Designing a nanobody against a SpoVG family protein

The target is a SpoVG family protein from Chakrabartyella piscis: MKIDVKIGDIRENANPKAYATAVLDNCFVVSGIRILNGKHGDFVAMPSYKNSKGEYTDYCHPITKEFKKEFNSAILEAFEQKQLQSLEHEEAPNWSQQQTM

The starting nanobody, numbered sequentially along its chain, is: EVQLVESGGGLVQPGGSLRLSCAASGVTLGALMSGWFRQAPGKGREFVATHRLRAGESRTNYADSVKGRFTISRDNAGNSVYLQMNSLRAEDTAVYYCLFDGVVDEVNYITKLYWGQGTQVTVSS

Predicted complex (target, then binder):
Amino acid sequence: MKIDVKIGDIRENANPKAYATAVLDNCFVVSGIRILNGKHGDFVAMPSYKNSKGEYTDYCHPITKEFKKEFNSAILEAFEQKQLQSLEHEEAPNWSQQQTM
Amino acid sequence: EVQLVESGGGLVQPGGSLRLSCAASGVTLGALMSGWFRQAPGKGREFVATHRLRAGESRTNYADSVKGRFTISRDNAGNSVYLQMNSLRAEDTAVYYCLFDGVVDEVNYITKLYWGQGTQVTVSS
Repeated sequence: MKIDVKIGDIRENANPKAYATAVLDNCFVVSGIRILNGKHGDFVAMPSYKNSKGEYTDYCHPITKEFKKEFNSAILEAFEQKQLQSLEHEEAPNWSQQQTM
Repeated sequence: EVQLVESGGGLVQPGGSLRLSCAASGVTLGALMSGWFRQAPGKGREFVATHRLRAGESRTNYADSVKGRFTISRDNAGNSVYLQMNSLRAEDTAVYYCLFDGVVDEVNYITKLYWGQGTQVTVSS
């Protein structure tokens, strides 16, 4: 399956770190994909809604283990490449930028 | 306060080796990313290597120009990242900057990227 990923603007000091859109086989789009940081690193969260019980339910998701891995990897690799490109074009940091509240 | 302390730079002959170290203090490192970028005189900053945790798995990534010669590693218990540089060439001459992704909000898992001040590596006969 062909997976074409577009990563939105990388959000500074925020979680989700970015939003993504995936086009599957040039014929189906999934939007509202989130790249989240958690205690085990970056991971992919599908678009979801909060049901009447207060629980989050995905609008859509991969149904095979193999495709879930392929889909999540495509999203994260695209995010990582955009992040590295952004870091190559940043101005060199200075002392004031290294201090945080 | 956040501090990144780089060490291990210096002058080395072509074919030689250096090991760079970068230690972070004043921040809880996220499990996400640490790495190295470099900047040669008159050139833009370029990616060298990263180590990141992605979906619970460690992965490394290298610029094509350093694959097979450089190895990034990270201290399992500490806030340190290393770059082992072997088979050094004149074109590896640059200021090397470490990069850390540090947790600034543990409740929401918000992180910020921090840069070191740089360490000079010079490869010259």

All structures and binding outcomes here are computed predictions, untested by experiment.

1. The first design makes Y109G and Y114G in CDR3 of the starting nanobody, our initial reference. Y109 lies against target N37, G38 and K39, and its backbone hydrogen-bonds to N15 and N37; Y114 only grazes target Q98. With these substitutions, the complex is predicted to form less readily. G109 keeps almost none of those contacts, and the glycines may also loosen the loop.

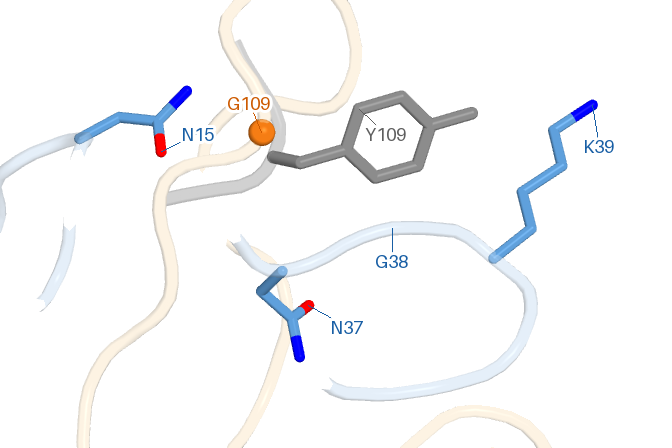
Y109G beside target N15, N37, G38 and K39, with the old side chain gray, the new residue orange and the target blue. Dashes in these pictures mark polar contacts in a single prediction; the text goes by what most predictions agree on, which may be fewer bonds.

2. M33Q changes a methionine resting on target Q83, and comes with Y114F. The pair probably leaves the modelled binder holding the target less tightly. Q33 hardly reaches Q83 and F114 has no lasting contact, so lost packing at binder position 33 is a likely cause.

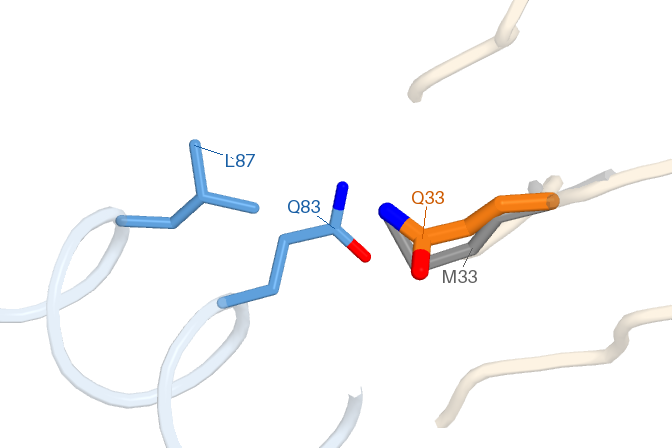
M33Q near target Q83 and L87.

3. I110V shortens a side chain lying on target N13 and A14, while Y114E replaces the peripheral tyrosine. Compared with the reference, they produce about equivalent predicted binding and are not kept. V110 covers the same residues, suggesting that the extra methyl group is dispensable.

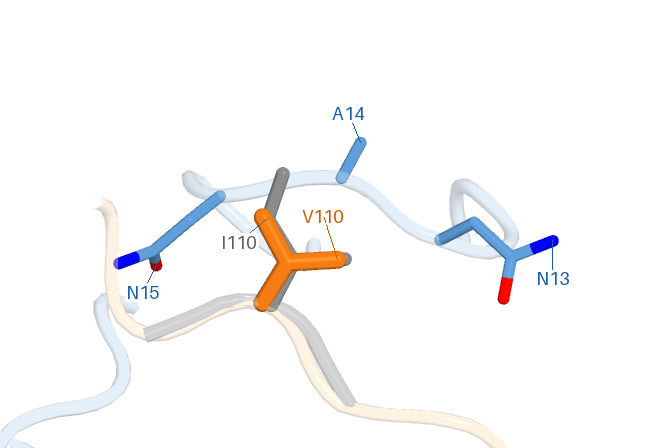
I110V beside target N13, A14 and N15.

4. V104H and T111D alter a valine with no steady partner and a threonine that brushes target N13, K17 and N37. The modelled interface is plausibly less stable afterward. D111 hydrogen-bonds to the backbone of target A14 and H104 skims G38 and K39, but binder N108 and Y109 lose their backbone bonds to target N15. CDR3 may sit less well as a result.

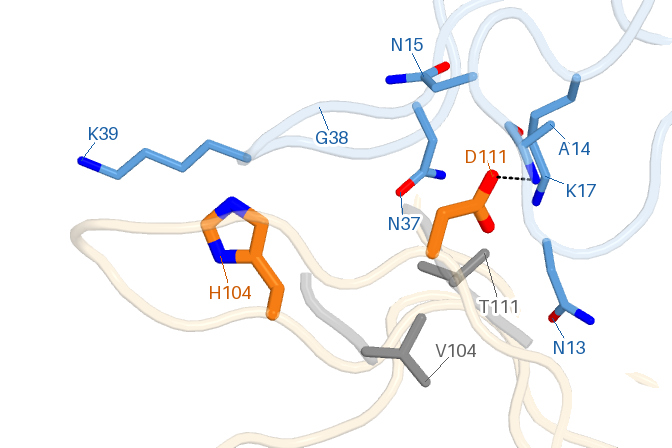
T111D and V104H with target N13 to N15, K17 and N37 to K39.

5. M33L, R54N and I110T come next. M33 rests on target Q83, I110 on N13 and A14, and R54 on L76, with a salt bridge to E80. If the binder takes all three, the complex is expected to form about as readily, so the reference stays. N54 and T110 preserve the packing, which may explain why losing the bridge and most contact with Q83 is tolerated.

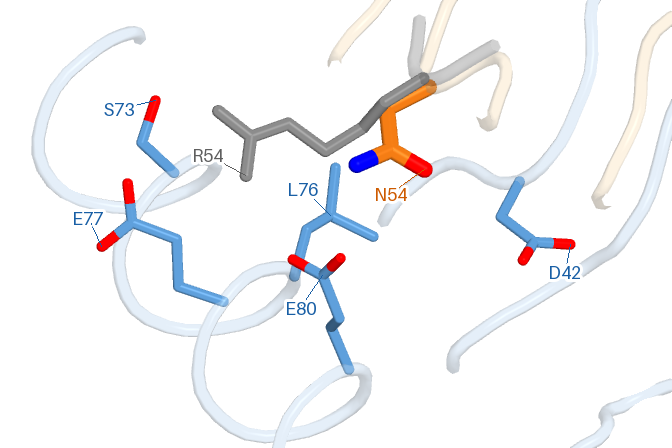
R54N among target D42, L76, E77 and E80.

6. D101K reverses the charge of an aspartate paired with target K17, and Y114R adds a positive charge at the periphery. Predicted binding is probably less tight. The nanobody docks differently, with K101 meeting target D42, E80 and Q83. Repulsion from K17 could be what disfavors the original orientation.

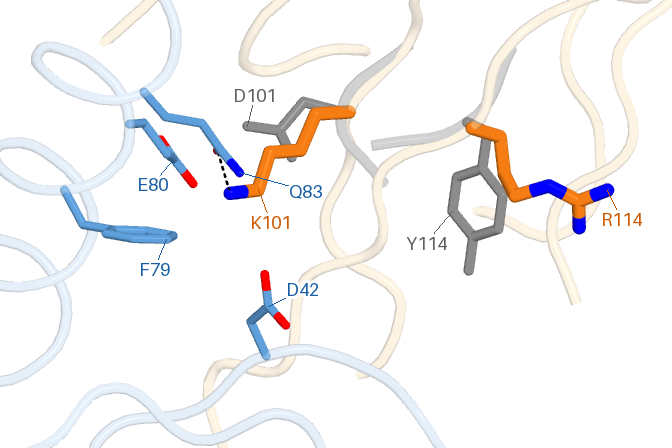
D101K and Y114R near target D42, F79, E80 and Q83, with the old binder overlaid on the new pose.

7. This design combines L32I, R52G and V104T. L32 touches target G41, R52 bridges to E80 and hydrogen-bonds to Q83, and V104 is unengaged. Against the reference, the set produces looser predicted binding. I32 gains packing, but G52 and T104 offer no steady contact, and salt bridges to target E77 and K17 also vanish. Removing the arginine's hold on the target helix seems the likeliest cost.

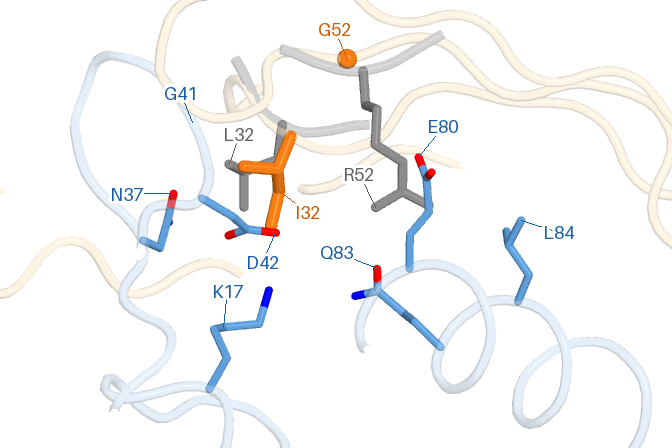
L32I and R52G with target K17, N37, G41, D42, E80 and Q83.

8. L53H, Y109L and T111L replace a leucine on target H40 and G41, the tyrosine on N37 to K39, and a lightly engaged threonine. The resulting interface is plausibly less stable in the model. L111 packs broadly, but H53 and L109 barely reach the target, and that gain apparently cannot cover their losses.

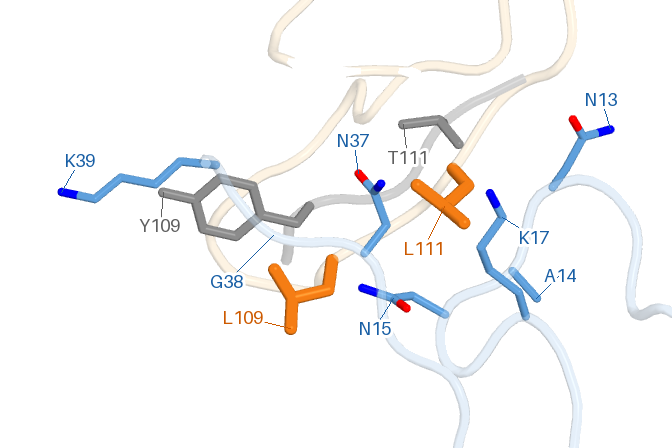
Y109L and T111L beside target N13 to N15, K17 and N37 to K39.

9. R59K changes an arginine paired with target E77 and E80, I110W enlarges the residue on N13 and A14, and Y114H replaces the tyrosine near Q98. With these changes, the complex is predicted to form less readily. K59 keeps its bridges and W110 extends to target N15, while binder Y109 loses its bond there. Design 5 tolerated that same loss, so the contacts give no clear explanation.

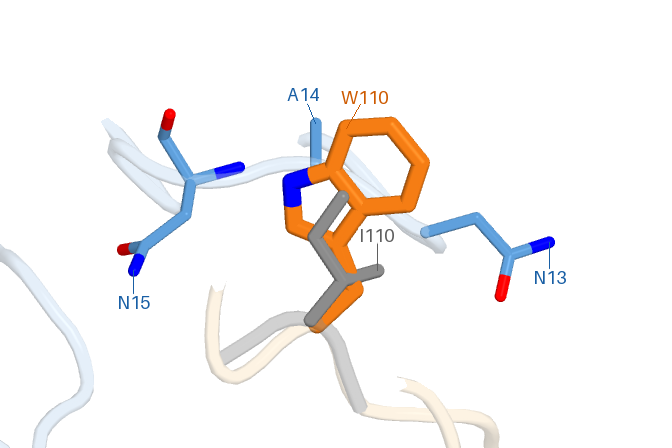
I110W next to target N13, A14 and N15.

10. A55Y and L113R replace a CDR2 alanine bonded backbone to backbone with target D42 and a CDR3 leucine on target L87. They probably leave the modelled binder gripping more tightly, and this becomes the reference. Y55 keeps the backbone bond, nestles against target F43, N72 and L76, and hydrogen-bonds to N72 and the V44 backbone. R113 retains L87 and adds salt bridges to target E12 and E90. Either substitution could be responsible, since each adds contacts while keeping the old one.

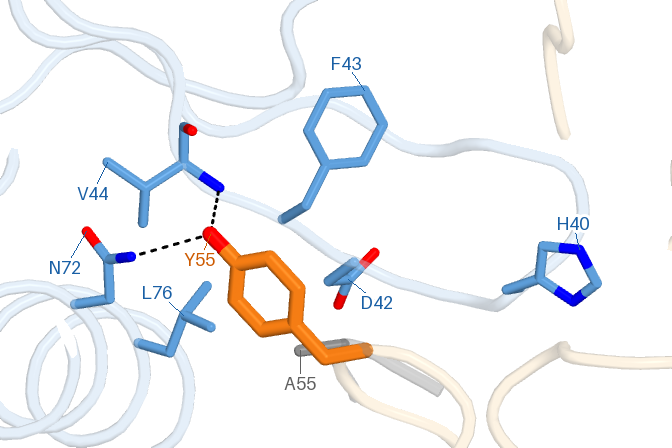
A55Y among target D42, F43, V44, N72 and L76.

11. L32A, R59H and D101E follow. In the new reference, L32 grazes target N37, R59 pairs with E77, and D101, now parted from K17, just brushes Q83. Compared with that reference, the substitutions produce tighter predicted binding and are carried forward. A32 and H59 have no steady partners, but E101 restores the K17 bridge and hydrogen-bonds to Q83, perhaps thanks to glutamate's longer reach.

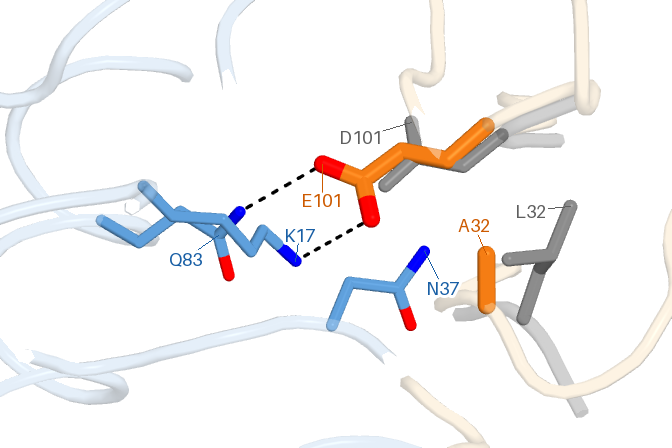
D101E and L32A with target K17, N37 and Q83.

12. A31S, E101N and R113K change an alanine skimming target G38 to G41, the glutamate just introduced, and the arginine on target E12, L87 and E90. The computed interface is plausibly more stable, making this the reference. S31 hydrogen-bonds to target N37 and the backbones of G38 and G41, K113 keeps the salt bridges, and binder M33 settles onto target Q83 and L87. N101 loses contact, so the serine's bonds may help outweigh the missing K17 bridge.

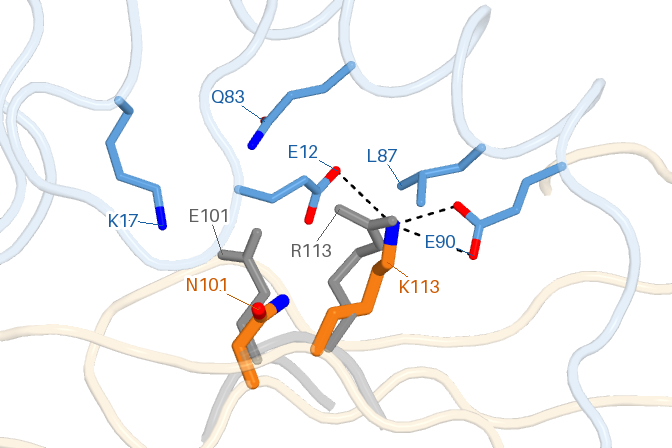
R113K and E101N with target E12, K17, Q83, L87 and E90.

13. A32N, T111S and K112H alter an alanine near target N37, a threonine now hydrogen-bonded to K17, and a lysine grazing N13. If the binder takes these, the complex is expected to form less readily. H112 bonds to N13, but S111 lets go of K17, and binder S31, M33 and R54 each lose a contact. These scattered losses may add up.

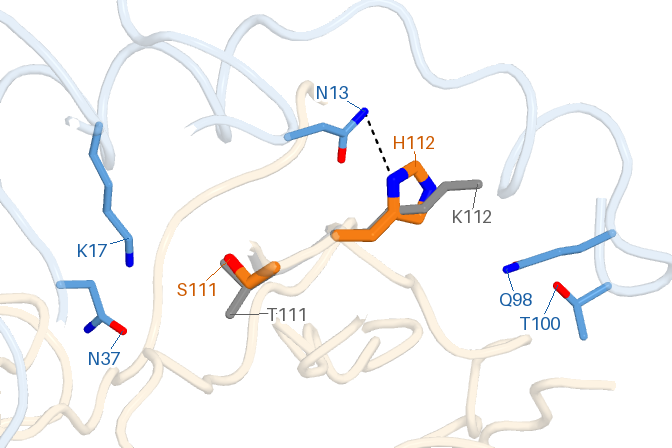
T111S and K112H near target N13, K17 and N37.

14. A32L and M33F enlarge CDR1 neighbors, one barely reaching target N37 and the other resting on Q83 and L87. In the model, they probably leave the nanobody binding less tightly. L32 packs against N37 and F33 keeps the methionine's partners, but binder S31 loses its hydrogen bonds. The added bulk may displace the serine.

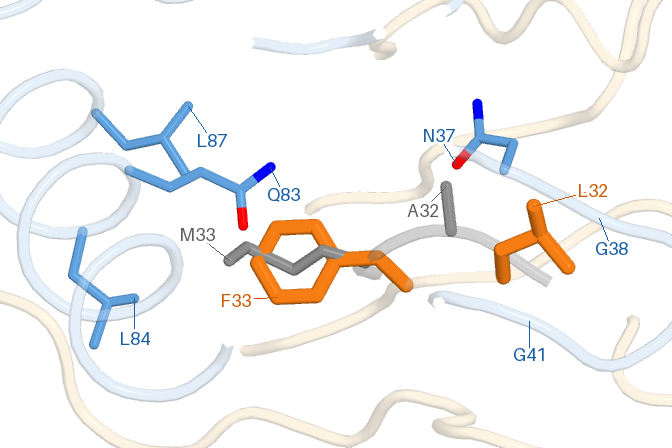
M33F and A32L with target N37, G38, G41, Q83 and L87.

15. R54S, Y109Q and I110P replace the arginine on target L76 and E80, the tyrosine on N37 to K39, and the isoleucine on N13 to N15. Relative to the reference, they produce looser predicted binding. P110 still covers N13 and A14, but S54 makes only glancing contact and Q109 has no steady partner. Weakening CDR2 and CDR3 together is the likely cause.

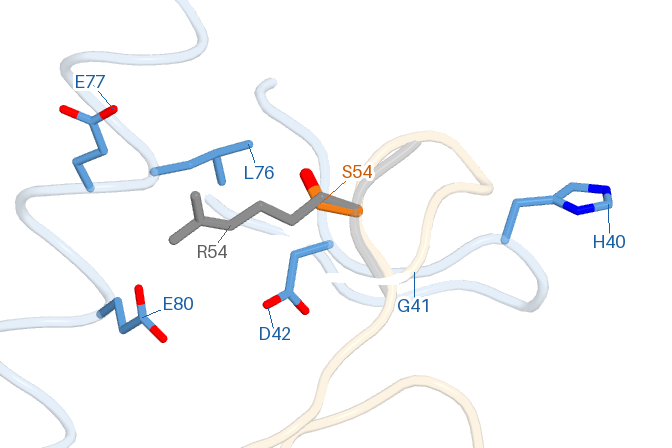
R54S among target H40, G41, D42, L76 and E80.

16. M33F and K113R change the methionine on target Q83 and L87 and the lysine bridging E12 and E90. The predicted interface is plausibly less stable. Both new residues keep those partners, yet binder S31 loses bonds to target N37 and G41, and Y109 its bond to N15. The resemblance to design 14 points to F33, although it is never tested alone.

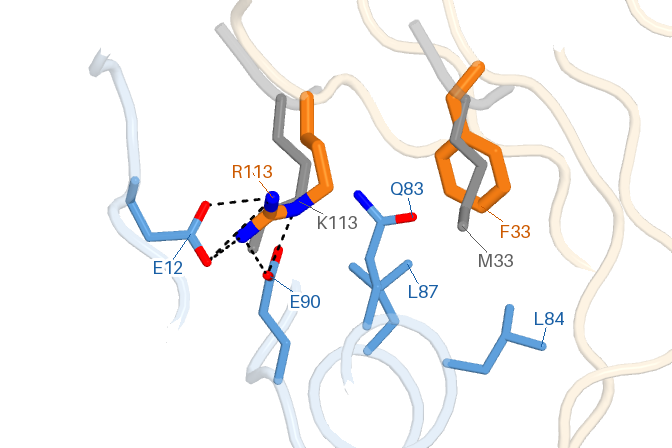
K113R and M33F with target E12, Q83, L87 and E90.

The best overall is design 12, predicted to bind far better than the start. It carries A31S, L32A, A55Y, R59H, D101N and L113K: EVQLVESGGGLVQPGGSLRLSCAASGVTLGSAMSGWFRQAPGKGREFVATHRLRYGESHTNYADSVKGRFTISRDNAGNSVYLQMNSLRAEDTAVYYCLFNGVVDEVNYITKKYWGQGTQVTVSS

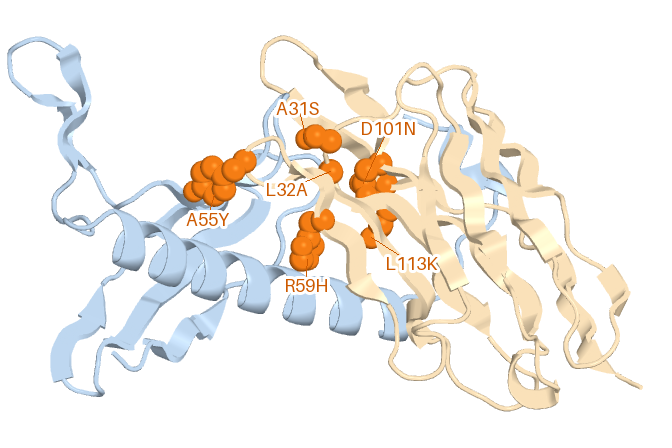
The whole final complex, with the target pale blue, the binder pale orange and the changed side chains as orange spheres.

The predictions favor a binder that holds both the target's N37 to V44 stretch and its helical face from N72 to E88. On the binder, that means a small hydrogen-bonding serine at 31, a tyrosine at 55 that reaches both surfaces, and a tyrosine at 109 over target N37 to K39. Binder position 113 suits a long, positive side chain that can cross target L87 to E12 and E90. Binder R52 meets the acidic target D42 and E80, while binder M33, F37, F47 and W115 supply hydrophobic packing around target L84 and L87.

Binder position 110 tolerates valine or threonine, and salt bridges from 54, 59 and 101 appear optional. The predictions disfavor designs that replace Y109, strip R52, put glutamine or phenylalanine at 33, or place lysine at 101. Because every design changes several residues, each of these preferences remains an inference.